Antibody Fv edits against a Mycobacteroides abscessus STAS/SEC14 domain protein

The target was a STAS/SEC14 domain-containing protein from Mycobacteroides abscessus, possibly a single domain of it. Its site combined helical surface, a patch of β-strand and neighbouring loops.

Target sequence: MIDGIAIDCGWLIELEDADYDELLAAFELVKRMLEADVRLLIDHEGHIIGEYSKYMTDMKHGKALLKKLLASCTSYVSGTPSGTCKAGLDADAFDPSDRPYIAVAQNGNGIYITHEEKHLTQARCAKVAKHCNVTIASTADIPALLTK

Starting Fv: VH: QVQLQQSDAELVKPGASVKISCKASGYTSTNINMHWVKQKPEQGLEWIGYILTWLDLTKYNEKFKGKATLTADKSSSTAYMQLNSLTSEDSAVYFCKMIGGSYWGQGTTLTVSS VL: DIVMTQSQKFMSTSLGNRVSVTCKASQNVRKSLAWFQQKPGQSPKTLIYSITVRSSGVPDRFTGSGSGTDFTLTINNVQSEDLAEYFCQQSYNGPWTFGGGTKLEIK

In silico complex, binder last:
Amino acid sequence: MIDGIAIDCGWLIELEDADYDELLAAFELVKRMLEADVRLLIDHEGHIIGEYSKYMTDMKHGKALLKKLLASCTSYVSGTPSGTCKAGLDADAFDPSDRPYIAVAQNGNGIYITHEEKHLTQARCAKVAKHCNVTIASTADIPALLTK
Amino acid sequence: QVQLQQSDAELVKPGASVKISCKASGYTSTNINMHWVKQKPEQGLEWIGYILTWLDLTKYNEKFKGKATLTADKSSSTAYMQLNSLTSEDSAVYFCKMIGGSYWGQGTTLTVSS
Amino acid sequence: DIVMTQSQKFMSTSLGNRVSVTCKASQNVRKSLAWFQQKPGQSPKTLIYSITVRSSGVPDRFTGSGSGTDFTLTINNVQSEDLAEYFCQQSYNGPWTFGGGTKLEIK
Repeated sequence: MIDGIAIDCGWLIELEDADYDELLAAFELVKRMLEADVRLLIDHEGHIIGEYSKYMTDMKHGKALLKKLLASCTSYVSGTPSGTCKAGLDADAFDPSDRPYIAVAQNGNGIYITHEEKHLTQARCAKVAKHCNVTIASTADIPALLTK
Repeated sequence: QVQLQQSDAELVKPGASVKISCKASGYTSTNINMHWVKQKPEQGLEWIGYILTWLDLTKYNEKFKGKATLTADKSSSTAYMQLNSLTSEDSAVYFCKMIGGSYWGQGTTLTVSS
Repeated sequence: DIVMTQSQKFMSTSLGNRVSVTCKASQNVRKSLAWFQQKPGQSPKTLIYSITVRSSGVPDRFTGSGSGTDFTLTINNVQSEDLAEYFCQQSYNGPWTFGGGTKLEIK
């Protein structure tokens, strides 16, 4: 039902310490995204690519996963939230550097995937869902979201 | 403020090669993230490919594989596109465009033998 | 490849009028649809991303609409500086493709 996923850098960084089974699960998830036609969402404004390049240049596993996604299943959409969404994010003091992920999820009919605990609180998830119509979730939730 | 300055117009003979440059200034990252686009009046705009130096990733439109080679020099913040085995069909204006943002180069006109 | 078709190659109008430029995709491109403006002798400039979202600095007289395969760029209150060619572009599947363009003339 979703068209795309906005992926925070944090999960990609965590893959550097992942064991073999965790890495297999991560790459199997990419395969499932391709099969379900679910795309990595990137903003036209370049904030997300900029953040990826800042943190991923010296990585191995997260870089390899991202390379597969960017080579084969990426959609570019606006990283500018709607007026209503922006107002909600302002009221919640939502981190400015992470707002592009919310915006591409809004504009790409997608979800924001993160492992940052501050974004996964019930209160923040509810506010972002209400004002932006965007679900914030963890990678554990992706398999259920890919079921057609 | 990001600015993209492309190399000057080229007049070349069929069969030759040319290397078009695109230098970024006002950019705070050393990583180069660049699209290349071809424009001909009768064919409009065509996406050639992109380069992401931080991923060692180049992606080409299949139509341009073998024709175009994308490279970059991080130390000079310059992206390059080499065009090989030139024919009159390669006569066009070529643009670089930053991945992300609305930053386009001014264009480089290539004329293959007239 | 996804083919982007702009059936109107030329359009002519007068200052202050409303014009609509249409674009049709050969496949559903979701919301990965952009509009570009290219003035004579200049590089393309992005007007609209994601069907409806104006790029920074673009006047609100430019609006985008449509869904899936059928898209429209509407220019209200046409100004003399709107003399340009307008292209749609999809970024859903590689290779990314552009429409053939619509040249707007202003009387």

Heavy and light chain residues carry the prefixes H: and L:, and target residues have none. Numbering is sequential along each chain. All structures and binding effects described here were predicted, not measured. Each mutant was built on and compared with the reference, the best design up to that point, which at first was the starting Fv.

L:Trp96→Val, in CDR-L3, was expected to reduce affinity sharply. The tryptophan had rested against Tyr76 on a target strand, and with valine the model could not place the Fv reliably. A small branched side chain probably could not replace the broad surface of the indole ring.

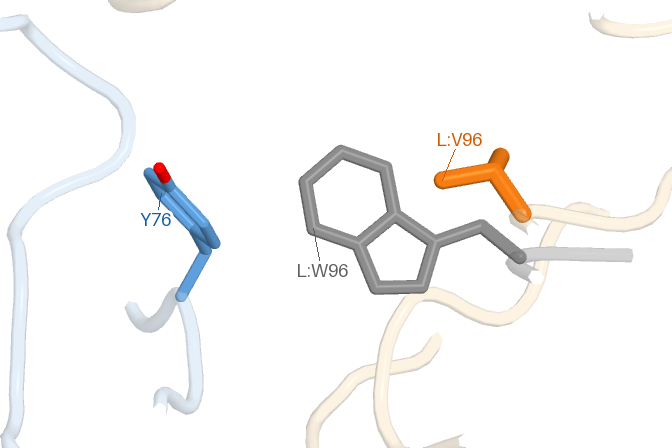
L:Trp96→Val beside Tyr76, with the old side chain in gray, the new one in orange and target residues in blue. Dashes in these pictures mark polar contacts in a single prediction; the description keeps to bonds found in a majority of the models.

H:Ser29→Thr, in CDR-H1, left predicted binding about the same. Neither residue made lasting contact with the target, so the added methyl group apparently had little to act on. A backbone hydrogen bond between H:Gly101 and His44 disappeared without evident cost, and the reference was kept.

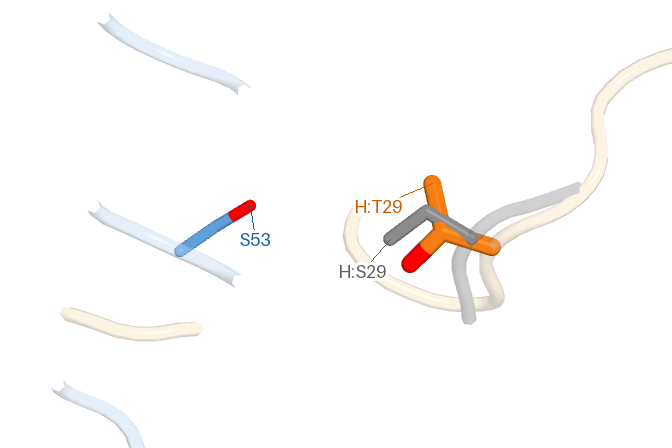
H:Ser29→Thr, shown with Ser53.

L:Ser91→Asn, in CDR-L3, underperformed in silico. Serine had formed a hydrogen bond to the backbone of Tyr76, whereas asparagine found no stable partner. Its short amide may have had the wrong geometry for this spot. A new contact between H:Leu55 and Leu70 did not make up the difference.

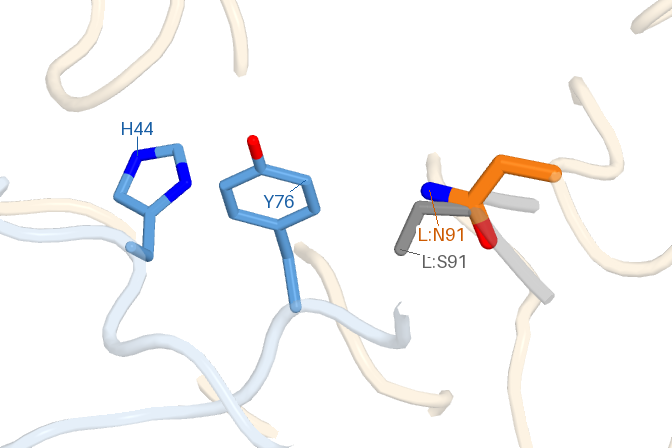
L:Ser91→Asn near His44 and Tyr76.

With H:Leu57→Arg, in CDR-H2, the Fv was far less likely to bind, by the model. Leucine had lain against Lys67 and Ala71 on a target helix, and the mutant gave no dependable binding arrangement. Lysine offers a hydrocarbon stem as well as a charge, and that stem and the alanine methyl probably suited a nonpolar neighbour.

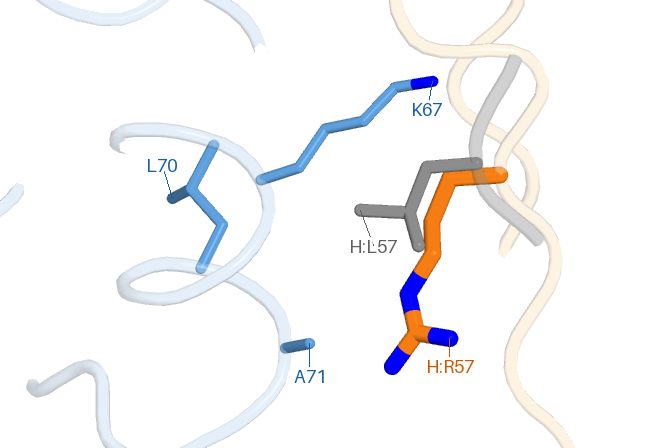
H:Leu57→Arg with Lys67, Leu70 and Ala71.

H:Leu57→Asp was predicted to bind much worse. Although aspartate could in principle pair with Lys67, the leucine contacts gave way to an uncertain complex. Since both signs of charge fared badly, lost nonpolar packing was a likelier cause than simple repulsion.

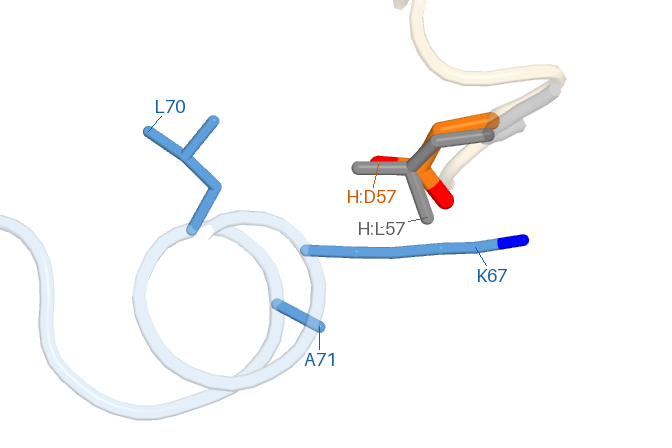
H:Leu57→Asp with Lys67, Leu70 and Ala71.

H:Gly101→Tyr, in CDR-H3, was expected to reduce affinity. The glycine backbone had hydrogen-bonded to the backbones of His44 and Glu45, but tyrosine held no persistent contact. H:Gly100 took over the His44 bond, and H:Leu57 lost touch with Lys67. Glycine may have allowed a close approach between the loops that a bulky residue could not.

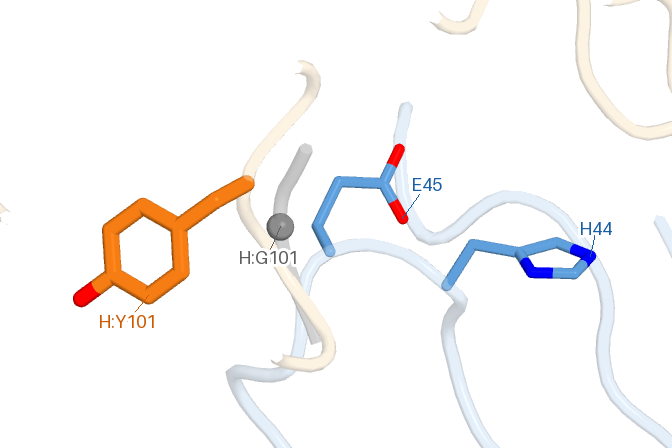
H:Gly101→Tyr beside His44 and Glu45.

The L:Trp96→Ser mutant underperformed badly in silico. The contact between tryptophan and Tyr76 was removed, and no trustworthy placement of the Fv emerged. With a small polar and a small nonpolar replacement faring alike, the large ring itself seemed to matter.

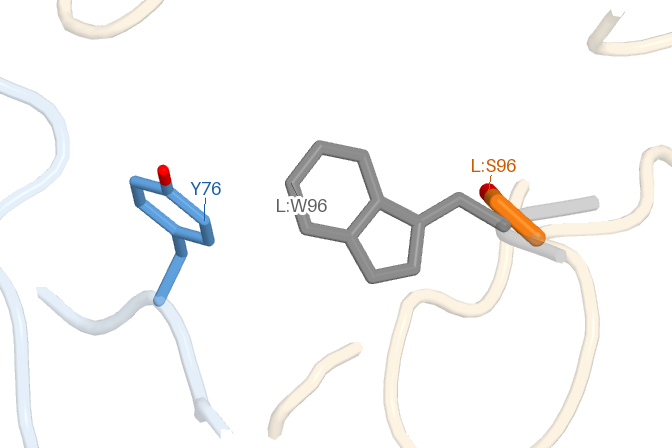
L:Trp96→Ser beside Tyr76.

H:Asn33→Phe and L:Tyr92→Met together were predicted to bind better, and this mutant became the reference. In CDR-H1, asparagine had only grazed Ile49 and Ser53, while phenylalanine settled against Ile49, a natural hydrophobic pairing. In CDR-L3, methionine kept both the backbone hydrogen bond and the packing that tyrosine had made with Arg39.

Elsewhere, L:Arg30 gained hydrogen bonds to the backbones of Asp3 and Asp37 but came close to the like charge of Arg39. H:Trp54 lost its contact with Leu70, and H:Leu57 its contact with Lys67. This comparison alone could not divide the credit between the edits.

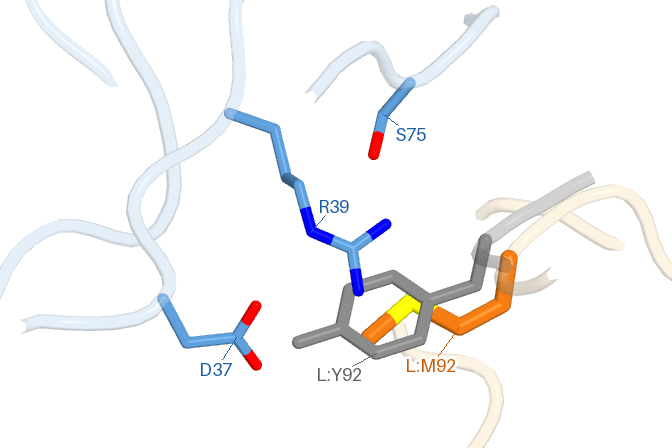
L:Tyr92→Met with Asp37, Arg39 and Ser75.

L:Ser91→Gln was expected to enhance affinity and was carried forward. In the reference, serine had only brushed His44 and Tyr76. Glutamine lay against both and made a backbone-to-backbone hydrogen bond with Tyr76, while the L:Met92 backbone gained a bond to Ser75. H:Trp54 also reached Thr57, and H:Leu57 traded Leu70 for Lys67. One methylene longer than asparagine, glutamine plausibly had the reach to fill this space.

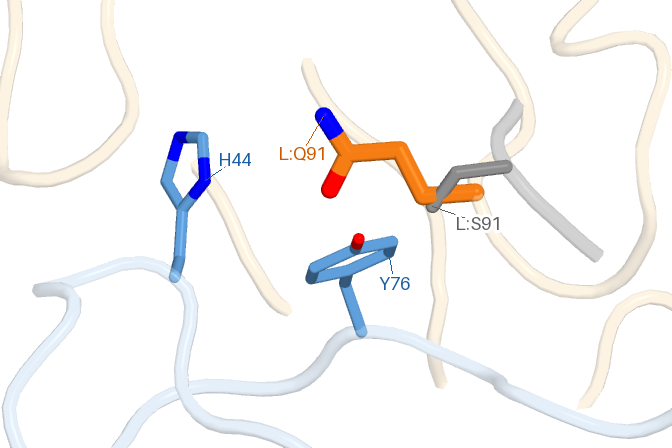
L:Ser91→Gln near His44 and Tyr76.

Combining H:Phe33→Tyr with H:Gly100→Tyr made the Fv much less likely to bind, by the model. Position 33 lost its hold on Ile49. The new CDR-H3 tyrosine pressed against Glu45, Gly46 and Ile49, where glycine had only skimmed the His44–Gly46 loop, and H:Leu57 gained contact with Ala71. However, CDR-L3 lost its backbone hydrogen bonds to Ser75 and Tyr76. The two rings may have competed for room near Ile49, though neither edit was tested alone.

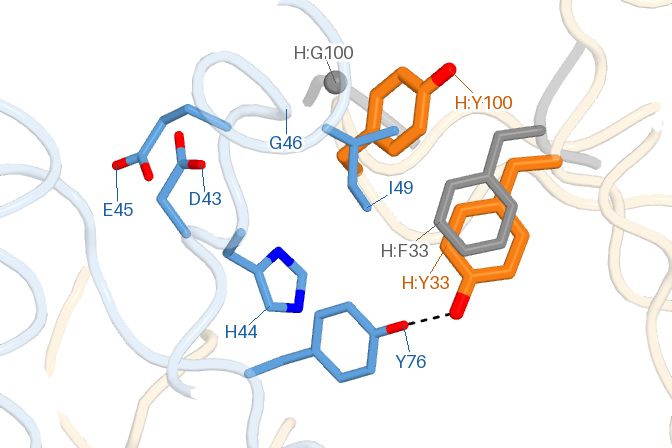
H:Phe33→Tyr and H:Gly100→Tyr with His44, Glu45, Gly46, Ile49 and Tyr76.

Predicted binding was worse with H:Tyr50→Leu. The CDR-H2 tyrosine had hydrogen-bonded to the backbone of Leu70, and leucine made no consistent contact. Shorter and lacking a hydroxyl, it presumably could not serve as that polar anchor.

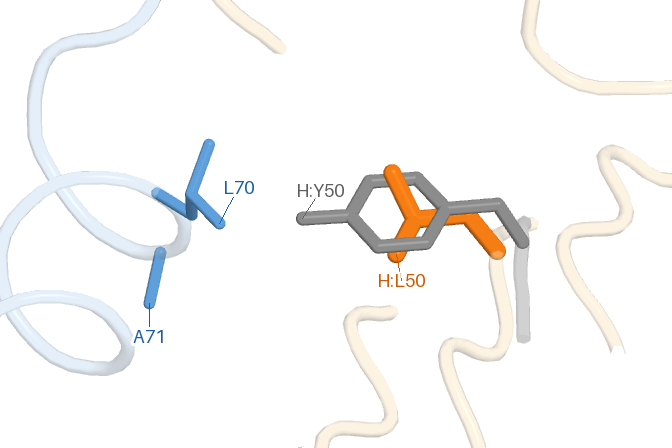
H:Tyr50→Leu near Leu70 and Ala71.

L:Gln91→Arg with L:Met92→Tyr underperformed by a wide margin in silico. Arginine retained glutamine's contacts with His44 and Tyr76, including the backbone bond. Tyrosine kept the backbone bonds to Arg39 and Ser75 and added packing against Arg39, while L:Arg30 lost its bonds to the Asp3 and Asp37 backbones. These modest changes did not explain so large a drop.

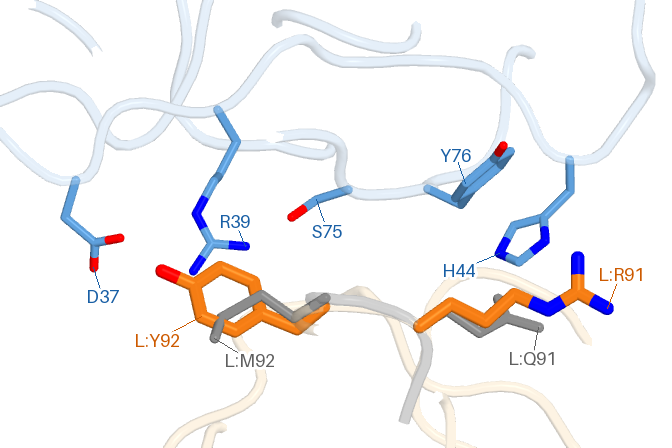
L:Gln91→Arg and L:Met92→Tyr with Arg39, His44, Ser75 and Tyr76.

L:Asn93→Gly, in CDR-L3, made no clear difference to expected affinity, so asparagine stayed. It had touched and hydrogen-bonded to Arg39, whereas glycine made only glancing contact with Arg39 and Thr74. H:Trp54 also slipped off Thr57. The asparagine bond may have been worth little more than the bonds to water it replaced.

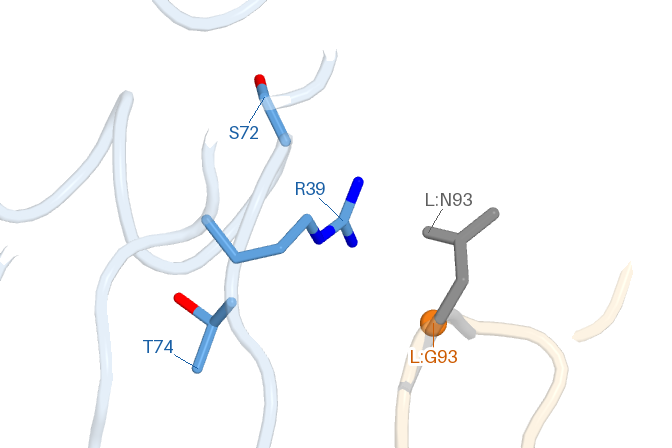
L:Asn93→Gly with Arg39, Ser72 and Thr74.

For H:Leu57→Lys, the model predicted much worse binding. Leucine had been in contact with Lys67, and the mutant could not be positioned on the target with any certainty. As with arginine and aspartate, a charged group seemed a poor substitute for compact hydrocarbon.

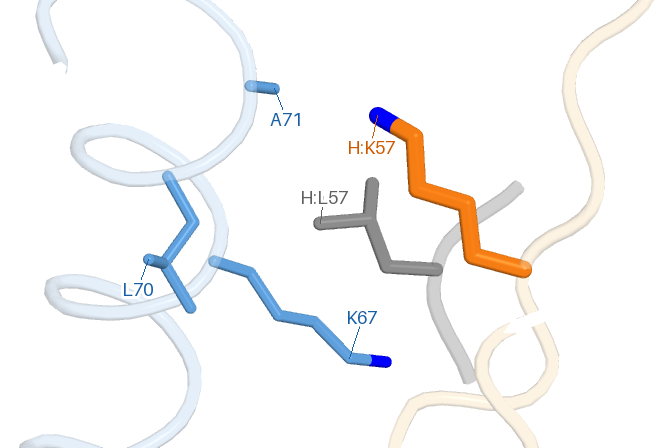
H:Leu57→Lys with Lys67, Leu70 and Ala71.

H:Trp54→Gln paired with L:Ser50→Tyr was expected to reduce affinity greatly. The CDR-H2 tryptophan had covered Tyr52, Ser53, Met56, Thr57 and Leu66, with a backbone hydrogen bond to Lys63, but glutamine touched only Ser53. In CDR-L2, tyrosine lay against Val77 and Gly108, giving up serine's contact with Ser78 and hydrogen bond to its backbone.

H:Leu52 and H:Leu55 gained contacts with Ile49 and Met56 respectively, and H:Asp56 formed a salt bridge with Lys63. Contacts from H:Leu57 to Lys67, L:Arg30 to Asp3 and L:Ser32 to Tyr76 were lost. Uncovering the largely hydrophobic helical patch was a plausible cause, but the two edits were not separated.

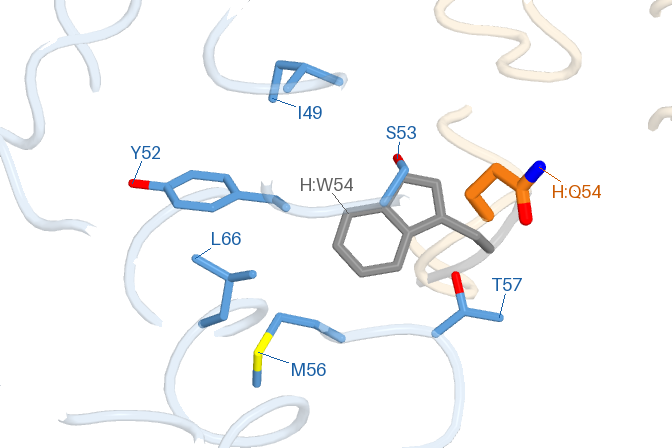
H:Trp54→Gln with Tyr52, Ser53, Met56, Thr57 and Leu66.

L:Met92→Tyr on its own outperformed the reference in silico and replaced it. The backbone bonds to Arg39 and Ser75 persisted, and the ring added contact with Arg39, a pairing that suits arginine's flat, charged end. L:Arg30 again lost its bonds to the Asp3 and Asp37 backbones.

This result pinned the earlier drop with L:Gln91→Arg and L:Met92→Tyr on the arginine, perhaps because of its bulk or partly buried charge. It also suggested that H:Phe33 had supplied the gain when methionine was introduced, although position 91 had changed since then.

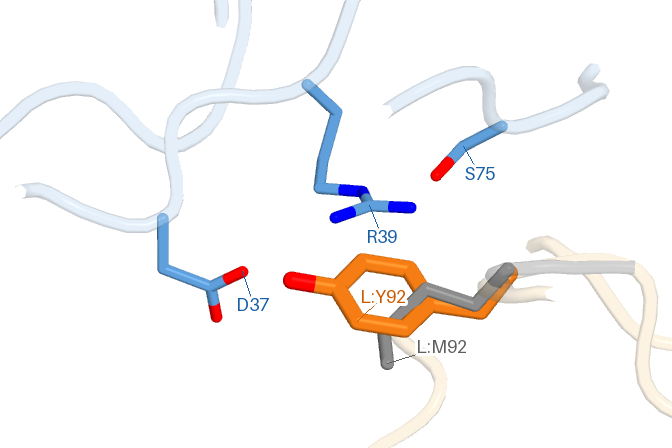
L:Met92→Tyr with Asp37, Arg39 and Ser75.

That mutant was the best design overall and was predicted to bind far better than the starting Fv, with a confidently modelled interface. With L:Tyr92 restored, it differed from the start only by H:Asn33→Phe and L:Ser91→Gln.

Final Fv: VH: QVQLQQSDAELVKPGASVKISCKASGYTSTNIFMHWVKQKPEQGLEWIGYILTWLDLTKYNEKFKGKATLTADKSSSTAYMQLNSLTSEDSAVYFCKMIGGSYWGQGTTLTVSS VL: DIVMTQSQKFMSTSLGNRVSVTCKASQNVRKSLAWFQQKPGQSPKTLIYSITVRSSGVPDRFTGSGSGTDFTLTINNVQSEDLAEYFCQQQYNGPWTFGGGTKLEIK

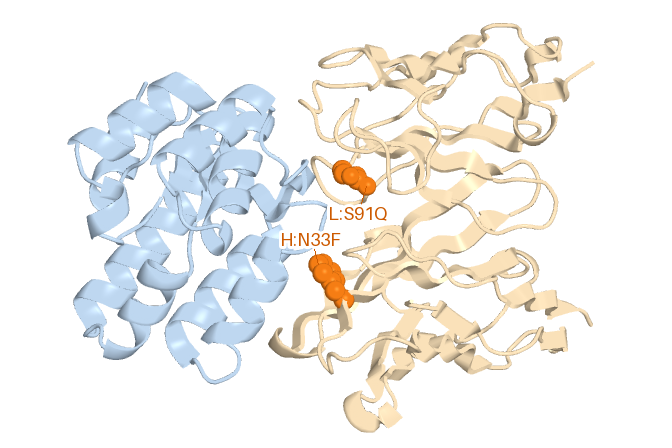
The whole final complex, with the target in pale blue, the binder in pale orange and side chains that differ from the start as orange spheres.

On the helical side of the site, the predictions favored nonpolar side chains: H:Phe33 against Ile49, H:Leu57 against Lys67 and probably H:Trp54 across Tyr52, Met56 and Leu66. They also favored H:Tyr50 as a hydrogen-bond partner for the Leu70 backbone. On the strand side, they favored the large ring of L:Trp96 against Tyr76, the long neutral L:Gln91 beside His44 and Tyr76, and the aromatic L:Tyr92 against Arg39, with the CDR-L3 backbone bonded to the strands.

The tested edits at H:Ser29 and L:Asn93 mattered little. The predictions argued against charge at H:Leu57, small residues at L:Trp96, asparagine or arginine at L:Gln91, and tyrosine at H:Gly101. They also disfavored tyrosines at H:Phe33 and H:Gly100 together, and H:Gln54 combined with L:Tyr50.